# Reading a minibinder interface on a KfrA domain

The target was the KfrA N-terminal DNA-binding domain-containing protein from Shewanella.

Target sequence: MSPLDQVLCAAKQLSDEGKNPTLALIKTKLGISVAMPTLIQGLQQYKSMSDADKASIKTTAQVNAAAQEELQQQSANDQQRVAKLEQELVLLKKELKAVTQRLTILESVANKTSEK

Starting minibinder: SNSGLVFSPDFFESIASEIAKGELSLNDVKQLISYLESVLKDPNLSDKSRLVVESQIELSKQYLKEVKKGGSPEAVEKKMEKLMKKLLKELRAN

Folding the sequences together gives this model.
């Protein structure tokens, strides 16, 4: 979510709460992470928007929920890939252990036939 | 980018009112001045927007000067509102 979009969302939230979206209030709502140029640009844009365009601005909670849902979907897909790879690793480790055990047995047999 | 921004007398009135009421910290006012001075360097800024930005810088610098003098918040507010009304009248005449 861009810093400009954050300013627009904050301005909308303040307006929905019945407050005048001023630079001071928006800065307080967003904290130190948003630079003054972005605050000014976003407030200018918000004040120039029609009432319909302002209504279409999603709140921070709505944007965060949508972004979190998208991240959760991507994370679930990645978790499926990781789980599949972990299953393959377990199988390879079992095969390596079996081959190692067989090699140990063959080495023991070879030693036994050469000494008797 | 800043090259596409349009500054209106209503933008000036909103910000100048915040400054006059003491709602912005001194550091915020200094950052505002610094940003607006960089906006003036944009050759694509319209003549009308340039006048608004220049007026905002003038008022903001005067605010810093008045606070440094140590006047009461009420006295500073009255002086800034008088300057704001003067500049706003000039901006809306153009």
């Amino acid at each position: 979510m861009s810093p400009l979009d954050q300013v627009l969302c904050a301005a909308k939230q303040l307006s929905d709460e019945g407050k005048n979206p001023t630079l001071a209030l928006i800065k307080t709502k967003l904290g130190i992470s948003v630079a003054m140029p972005t605050l000014i640009q976003g407030l200018q844009q918000y004040k120039s928007m029609s009432d319909a365009d302002k209504a279409s601005i999603k709140t921070t909670a709505q944007v965060n929920a949508a972004a979190q849902e998208e991240l959760q979907q991507q994370s679930a897909n990645d978790q499926q890939r990781v789980a599949k790879l972990e299953q393959e690793l377990v199988l390879l480790k079992k095969e390596l252990k079996a081959v190692t055990q067989r090699l140990t047995i063959l080495e023991s047999v070879a030693n036994k036939t050469s000494e008797k | 980018s800043n090259s596409g921004l349009v500054f209106s007398p209503d933008f000036f009135e909103s910000i100048a009112s915040e400054i006059a009421k003491g709602e912005l910290s001194l550091n915020d006012v200094k950052q505002l001045i610094s940003y607006l001075e960089s906006v003036l360097k944009d050759p694509n800024l319209s003549d009308k927007s340039r006048l608004v930005v220049e007026s905002q810088i003038e008022l903001s610098k005067q605010y810093l000067k008045e606070v440094k003098k140590g006047g009461s918040p009420e006295a500073v507010e009255k002086k800034m509102e008088k300057l704001m009304k003067k500049l706003l009248k000039e901006l809306r005449a153009n």

All structures and effects described here are computed predictions, and none was measured in an experiment.

## The first helix and its neighbouring contacts

The first candidate made the substitution E18I in the starting design, which served as the template. Binder E18 rested against target T22 and L23 and hydrogen-bonded to the backbone of L23 and A24. Predicted binding was far weaker, and no reliable pose emerged. An isoleucine side chain cannot form those hydrogen bonds, which probably explained the loss.

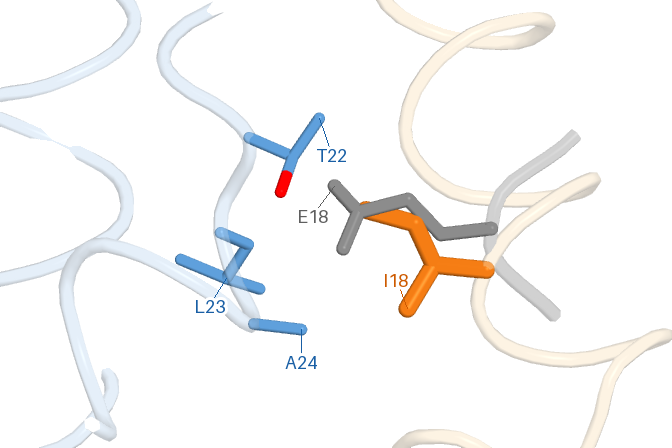
E18I beside target T22, L23 and A24, with the old side chain gray, the new one orange and the target's residues blue. Each close-up shows one of several predicted models, with close polar atoms joined by dashes; a bond that most other predictions lack is treated as absent in the text.

Next came V6Y+F11W+Q31F. In the template, the backbone of loop residue V6 hydrogen-bonded to target Q44, F11 on the first helix touched target I40 and Q44, and Q31 on the second helix met target M36. The combination was predicted to weaken binding. The binder could not be placed with confidence. Three larger side chains may have crowded the interface, but none could be blamed individually.

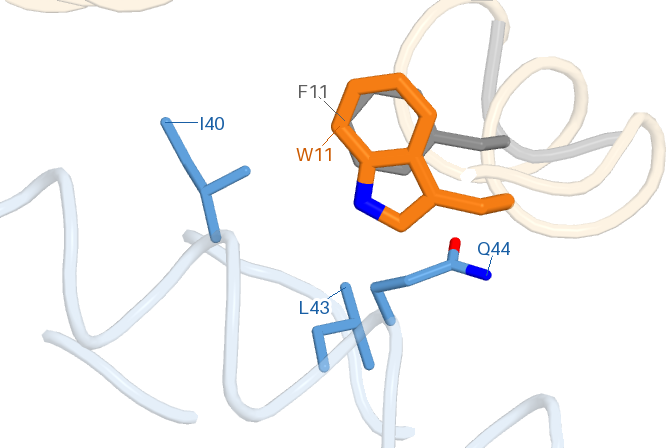
F11W with target I40, L43 and Q44.

E18W put tryptophan in place of the glutamate that bonded to the backbone of target L23 and A24. It was predicted to diminish binding sharply. The pose was uncertain, but a bulky indole seemed ill suited to replacing a carboxylate as a hydrogen-bond acceptor.

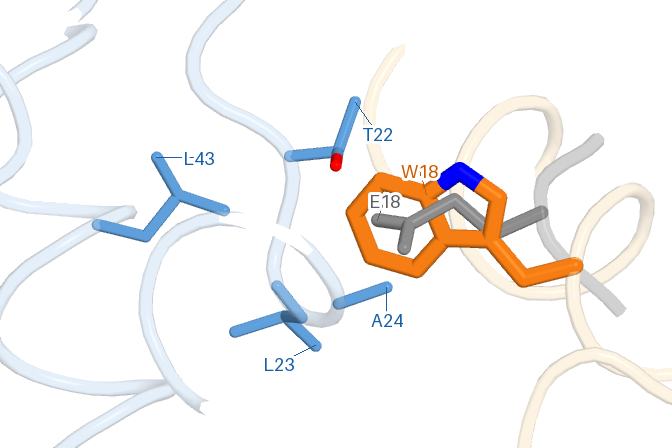
E18W with target T22, L23, A24 and L43.

L24R changed a leucine in the loop after the binder's first helix, where it lay against target L23 and A24. This candidate's predicted binding was much weaker. It had no dependable pose, plausibly because a long, charged arginine was a poor partner for two nonpolar side chains.

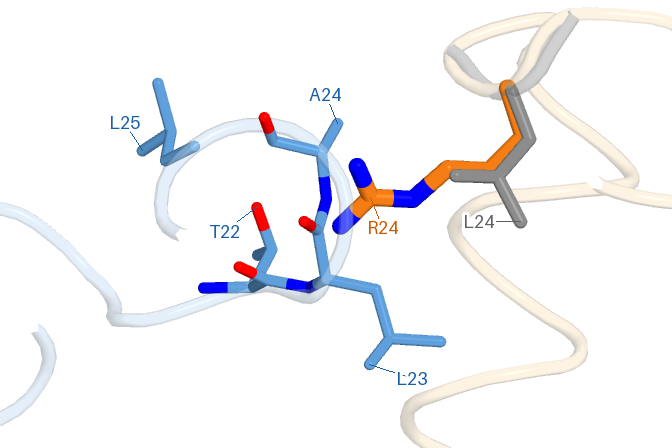
L24R laid onto the template's pose, near target T22, L23, A24 and L25.

E18H tried histidine where glutamate had touched target T22 and L23 and bonded to the nearby backbone. The substitution was predicted to weaken binding greatly, and the binder's placement was unresolved. Histidine can form hydrogen bonds, but its ring probably lacked the necessary reach or orientation.

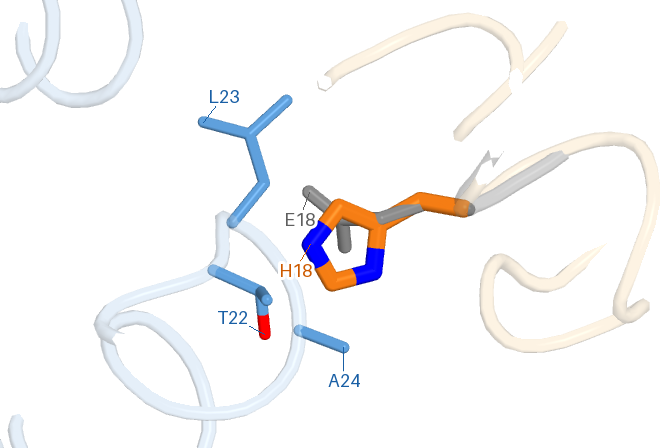
E18H overlaid on the template's pose, beside target T22, L23 and A24.

E18Q exchanged the same backbone-bonding glutamate for its neutral amide relative. Predicted binding was essentially unchanged, so the template stayed. Q18 kept the packing against target T22 and L23 and the hydrogen bonds to L23 and A24, although binder L32 lost contact with target I40. This suggested that an acceptor oxygen at the proper distance mattered more than a negative charge.

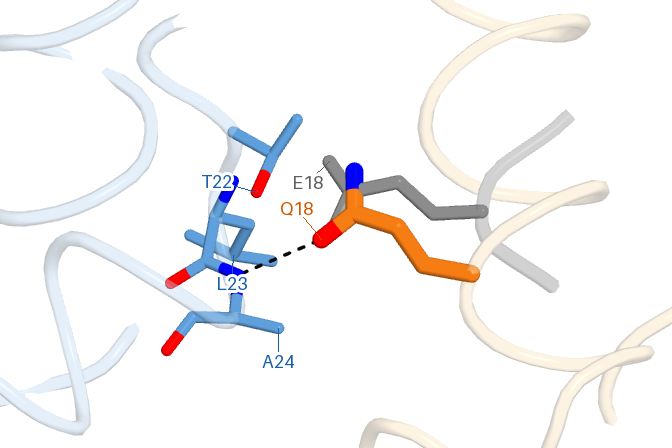
E18Q with target T22, L23 and A24.

F11S removed the aromatic ring that lay on target I40 and Q44. It left predicted binding about where it had been and was not carried forward. S11 made no lasting contact with the target, and the pose shifted. Either the phenylalanine had contributed little, or the shift made up for its loss.

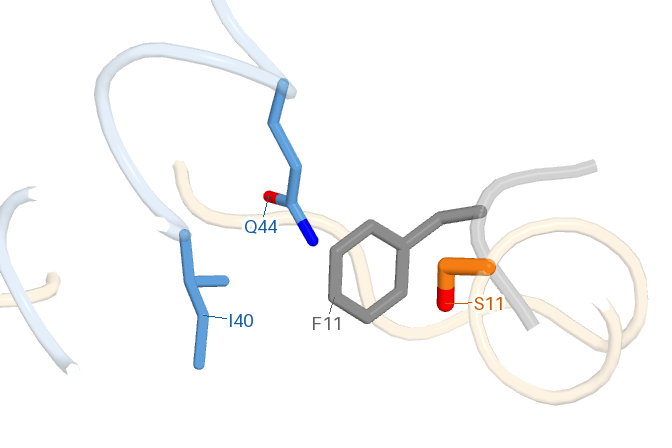
F11S beside target I40 and Q44.

## The second helix and the patch around target I40

L32I rearranged the branching of a second-helix side chain that touched target I40. It was predicted to strengthen binding, and this candidate became the template. I32 reached target M36 as well as I40. Leucine and isoleucine are the same size, so the gain likely came from a shape that better fitted this hydrophobic pair.

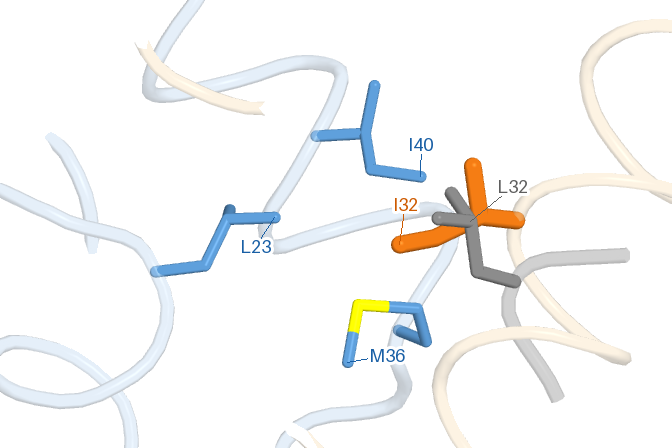
L32I with target L23, M36 and I40.

E18M+E23M+I32Y altered the glutamate bonded to the target backbone, a loop glutamate that only grazed target A24, and the isoleucine on target M36 and I40. Together they were predicted to diminish binding severely. No trustworthy pose was found. Losing the E18 hydrogen bonds could have been enough, so the result said little about the other two substitutions.

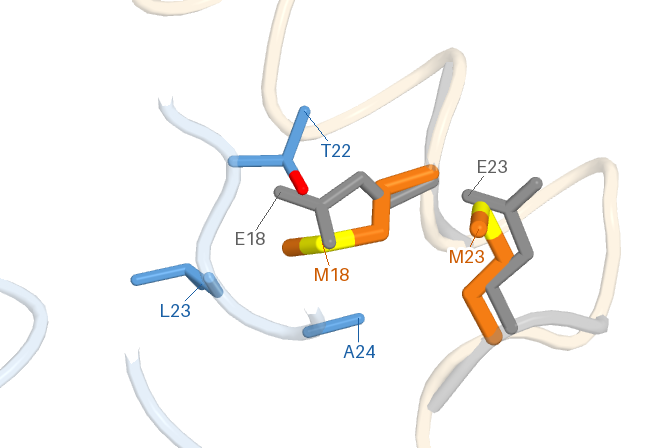
E18M and E23M laid onto the template's pose, near target T22, L23 and A24.

Y35M replaced a second-helix tyrosine that sat against target P37 and I40. Predicted binding was stronger, and the substitution joined L32I in the template. M35 kept both contacts. Elsewhere, binder L5 gained contacts with target I40, Q41 and Q44, while binder F11 lost target Q44 and binder I15 lost target L23. The flexible methionine may have let the binder settle differently, though these mixed changes offered no clear explanation.

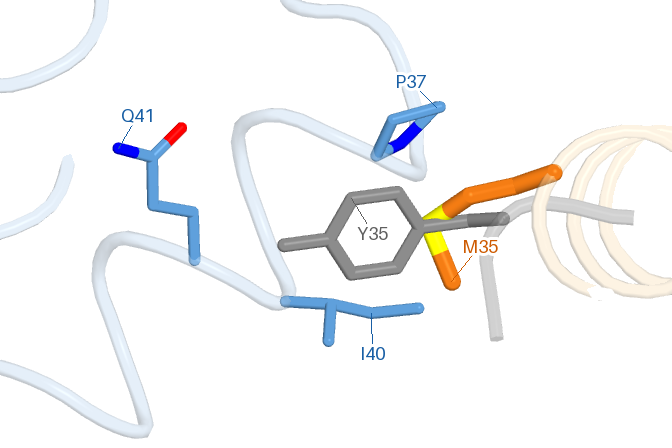
Y35M with target P37, I40 and Q41.

F11I+M35Y+L36Y involved both helices. Beforehand, F11 touched target I40, M35 touched target P37 and I40, and binder L36 had no consistent target contact. The set was predicted to boost binding and became the template, returning tyrosine to position 35.

I11 now lay against target L43, Q44 and K47, while binder Y36 reached target I40. Y35 retained the packing on target P37 and I40 and added a hydrogen bond to Q41. The backbone hydrogen bond to target Q44 passed from binder V6 to S8, binder I15 regained target L23, and binder L5 lost target I40 and Q44.

Broader coverage of the target helix was a plausible reason for the gain, but no single substitution could take the credit. Methionine had beaten tyrosine at position 35 when changed alone, so the best residue there may have depended on its neighbours.

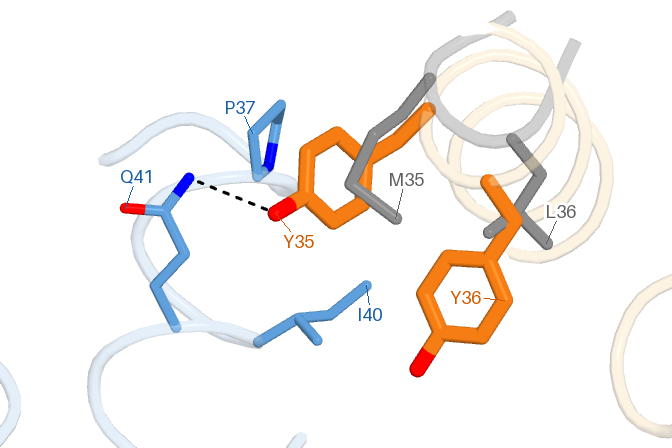
M35Y and L36Y beside target P37, I40 and Q41.

## The target backbone at L23 and A24, and the surface from M36 to K47

E18I was then applied to this template, in which E18 still touched target T22 and L23 and bonded to the backbone of L23 and A24. Predicted binding was far weaker. This time the contacts could be read: I18 sat against target T22, L23 and A24 but made no hydrogen bonds to them. Binder L24 also lost target L23, and the bond to target Q44 moved from binder S8 back to V6. Nonpolar packing apparently could not replace the glutamate's hydrogen bonds.

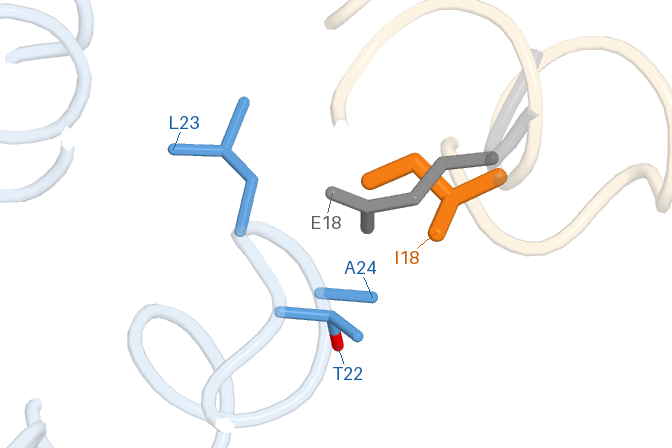
E18I with target T22, L23 and A24.

Q31E introduced a negative charge at the binder position resting on target M36. It made no appreciable difference to predicted binding, and the template kept Q31. E31 held the same contact, which probably relied on the methylene groups that glutamine and glutamate share.

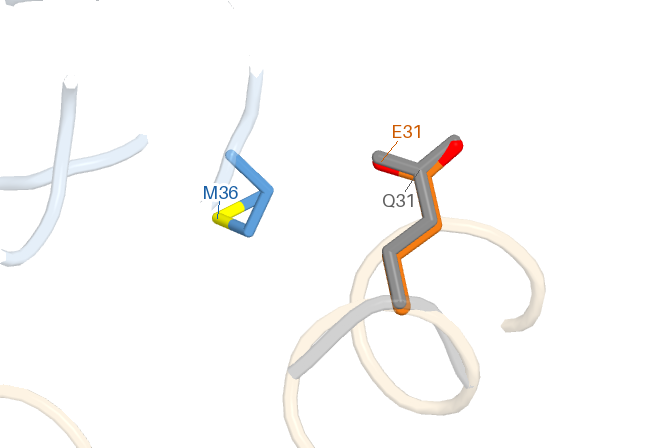
Q31E beside target M36.

E18W was also tried on this template, replacing the side chain bonded to the backbone of target L23 and A24. It was predicted to weaken binding drastically, leaving no well-defined pose. The remodelled contacts around target I40 seemingly had not relieved the dependence on those hydrogen bonds.

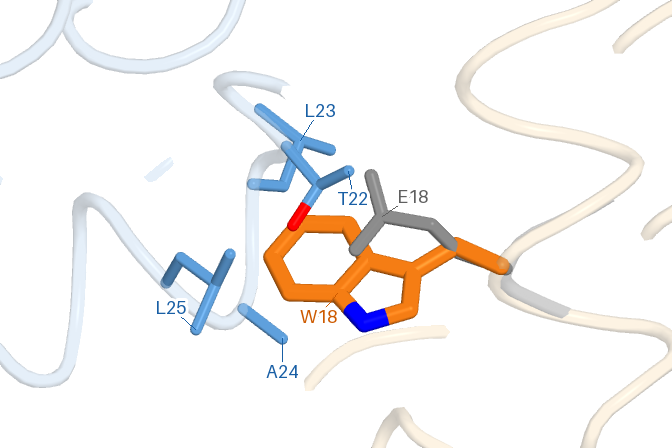
E18W overlaid on the template's pose, near target T22, L23, A24 and L25.

I11Y+L59F+V76A changed the isoleucine on target L43, Q44 and K47, along with residues in the binder's third and fourth helices that had no persistent target contact. For this candidate, predicted binding was weaker.

Y11 nevertheless kept those partners, added target I40 and hydrogen-bonded to the backbone of I40 and Q44, while F59 and A76 stayed off the interface. Binder F7 gained packing on target Q44 and binder Y35 on target Q41. Binder I15 lost target I40, and V6 replaced S8 in bonding to target Q44. The contacts did not explain the decline. Strain from the larger ring or a disturbance of the binder's own fold could have been responsible.

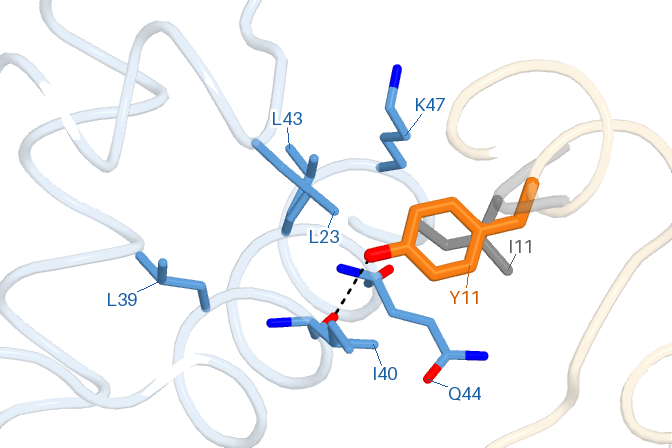
I11Y among target residues including I40, L43, Q44 and K47.

E18K+D28N+Y36T replaced the glutamate bonded to the target backbone, a second-helix aspartate that formed a salt bridge with target K27 and touched M36, and the tyrosine on target I40. These were predicted to diminish binding greatly, and the template stood. No pose was convincing. Lysine's charged amine cannot accept hydrogen bonds, asparagine cannot form a salt bridge, and threonine has much less reach than tyrosine, so any of the three might have contributed.

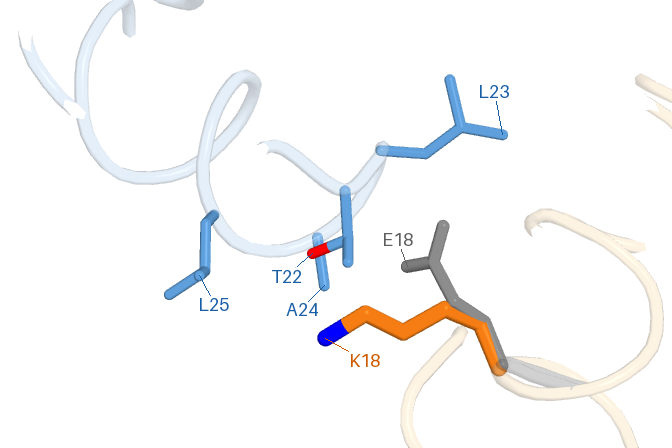
E18K laid onto the template's pose, beside target T22, L23, A24 and L25.

## The interface as a whole

The best design of the series differed from the start by F11I+L32I+L36Y. Its predicted binding was far stronger than the starting design's, and its interface was modelled with confidence.

Final sequence: SNSGLVFSPDIFESIASEIAKGELSLNDVKQIISYYESVLKDPNLSDKSRLVVESQIELSKQYLKEVKKGGSPEAVEKKMEKLMKKLLKELRAN

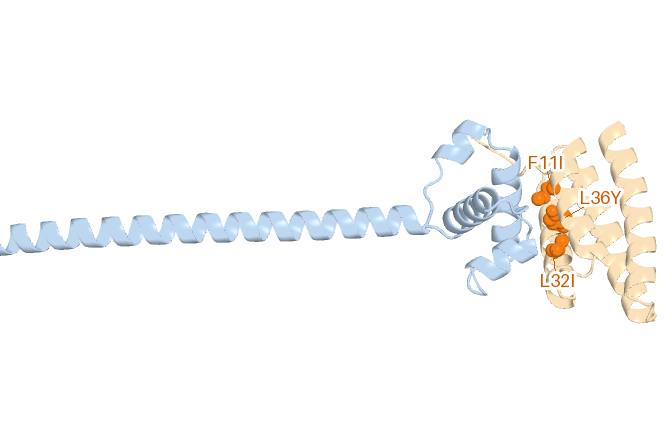
The whole final complex, with the target pale blue, the binder pale orange and the side chains that differ from the start as orange spheres.

Above all, the predictions favored glutamate or glutamine at binder position 18, hydrogen-bonded to the backbone of target L23 and A24. Those residues begin a helix, where backbone NH groups typically lack partners and welcome an acceptor oxygen. Nearby, the best design placed nonpolar I15 and L24 against target L23 and paired acidic D28 with target K27, although that salt bridge was never tested alone.

Around target M36, P37 and I40, the predictions favored closely fitted hydrophobic surface: isoleucine at binder position 32, methionine or tyrosine at 35 according to context, and tyrosine at 36 in combination with I11, which covered target L43, Q44 and K47. Binder position 31 accepted glutamine or glutamate.

The predictions argued against nonpolar or ring-bearing side chains at binder position 18 and arginine at 24. Lysine at 18 and tryptophan or tyrosine at 11 also deserved caution, though each was tried only alongside other substitutions.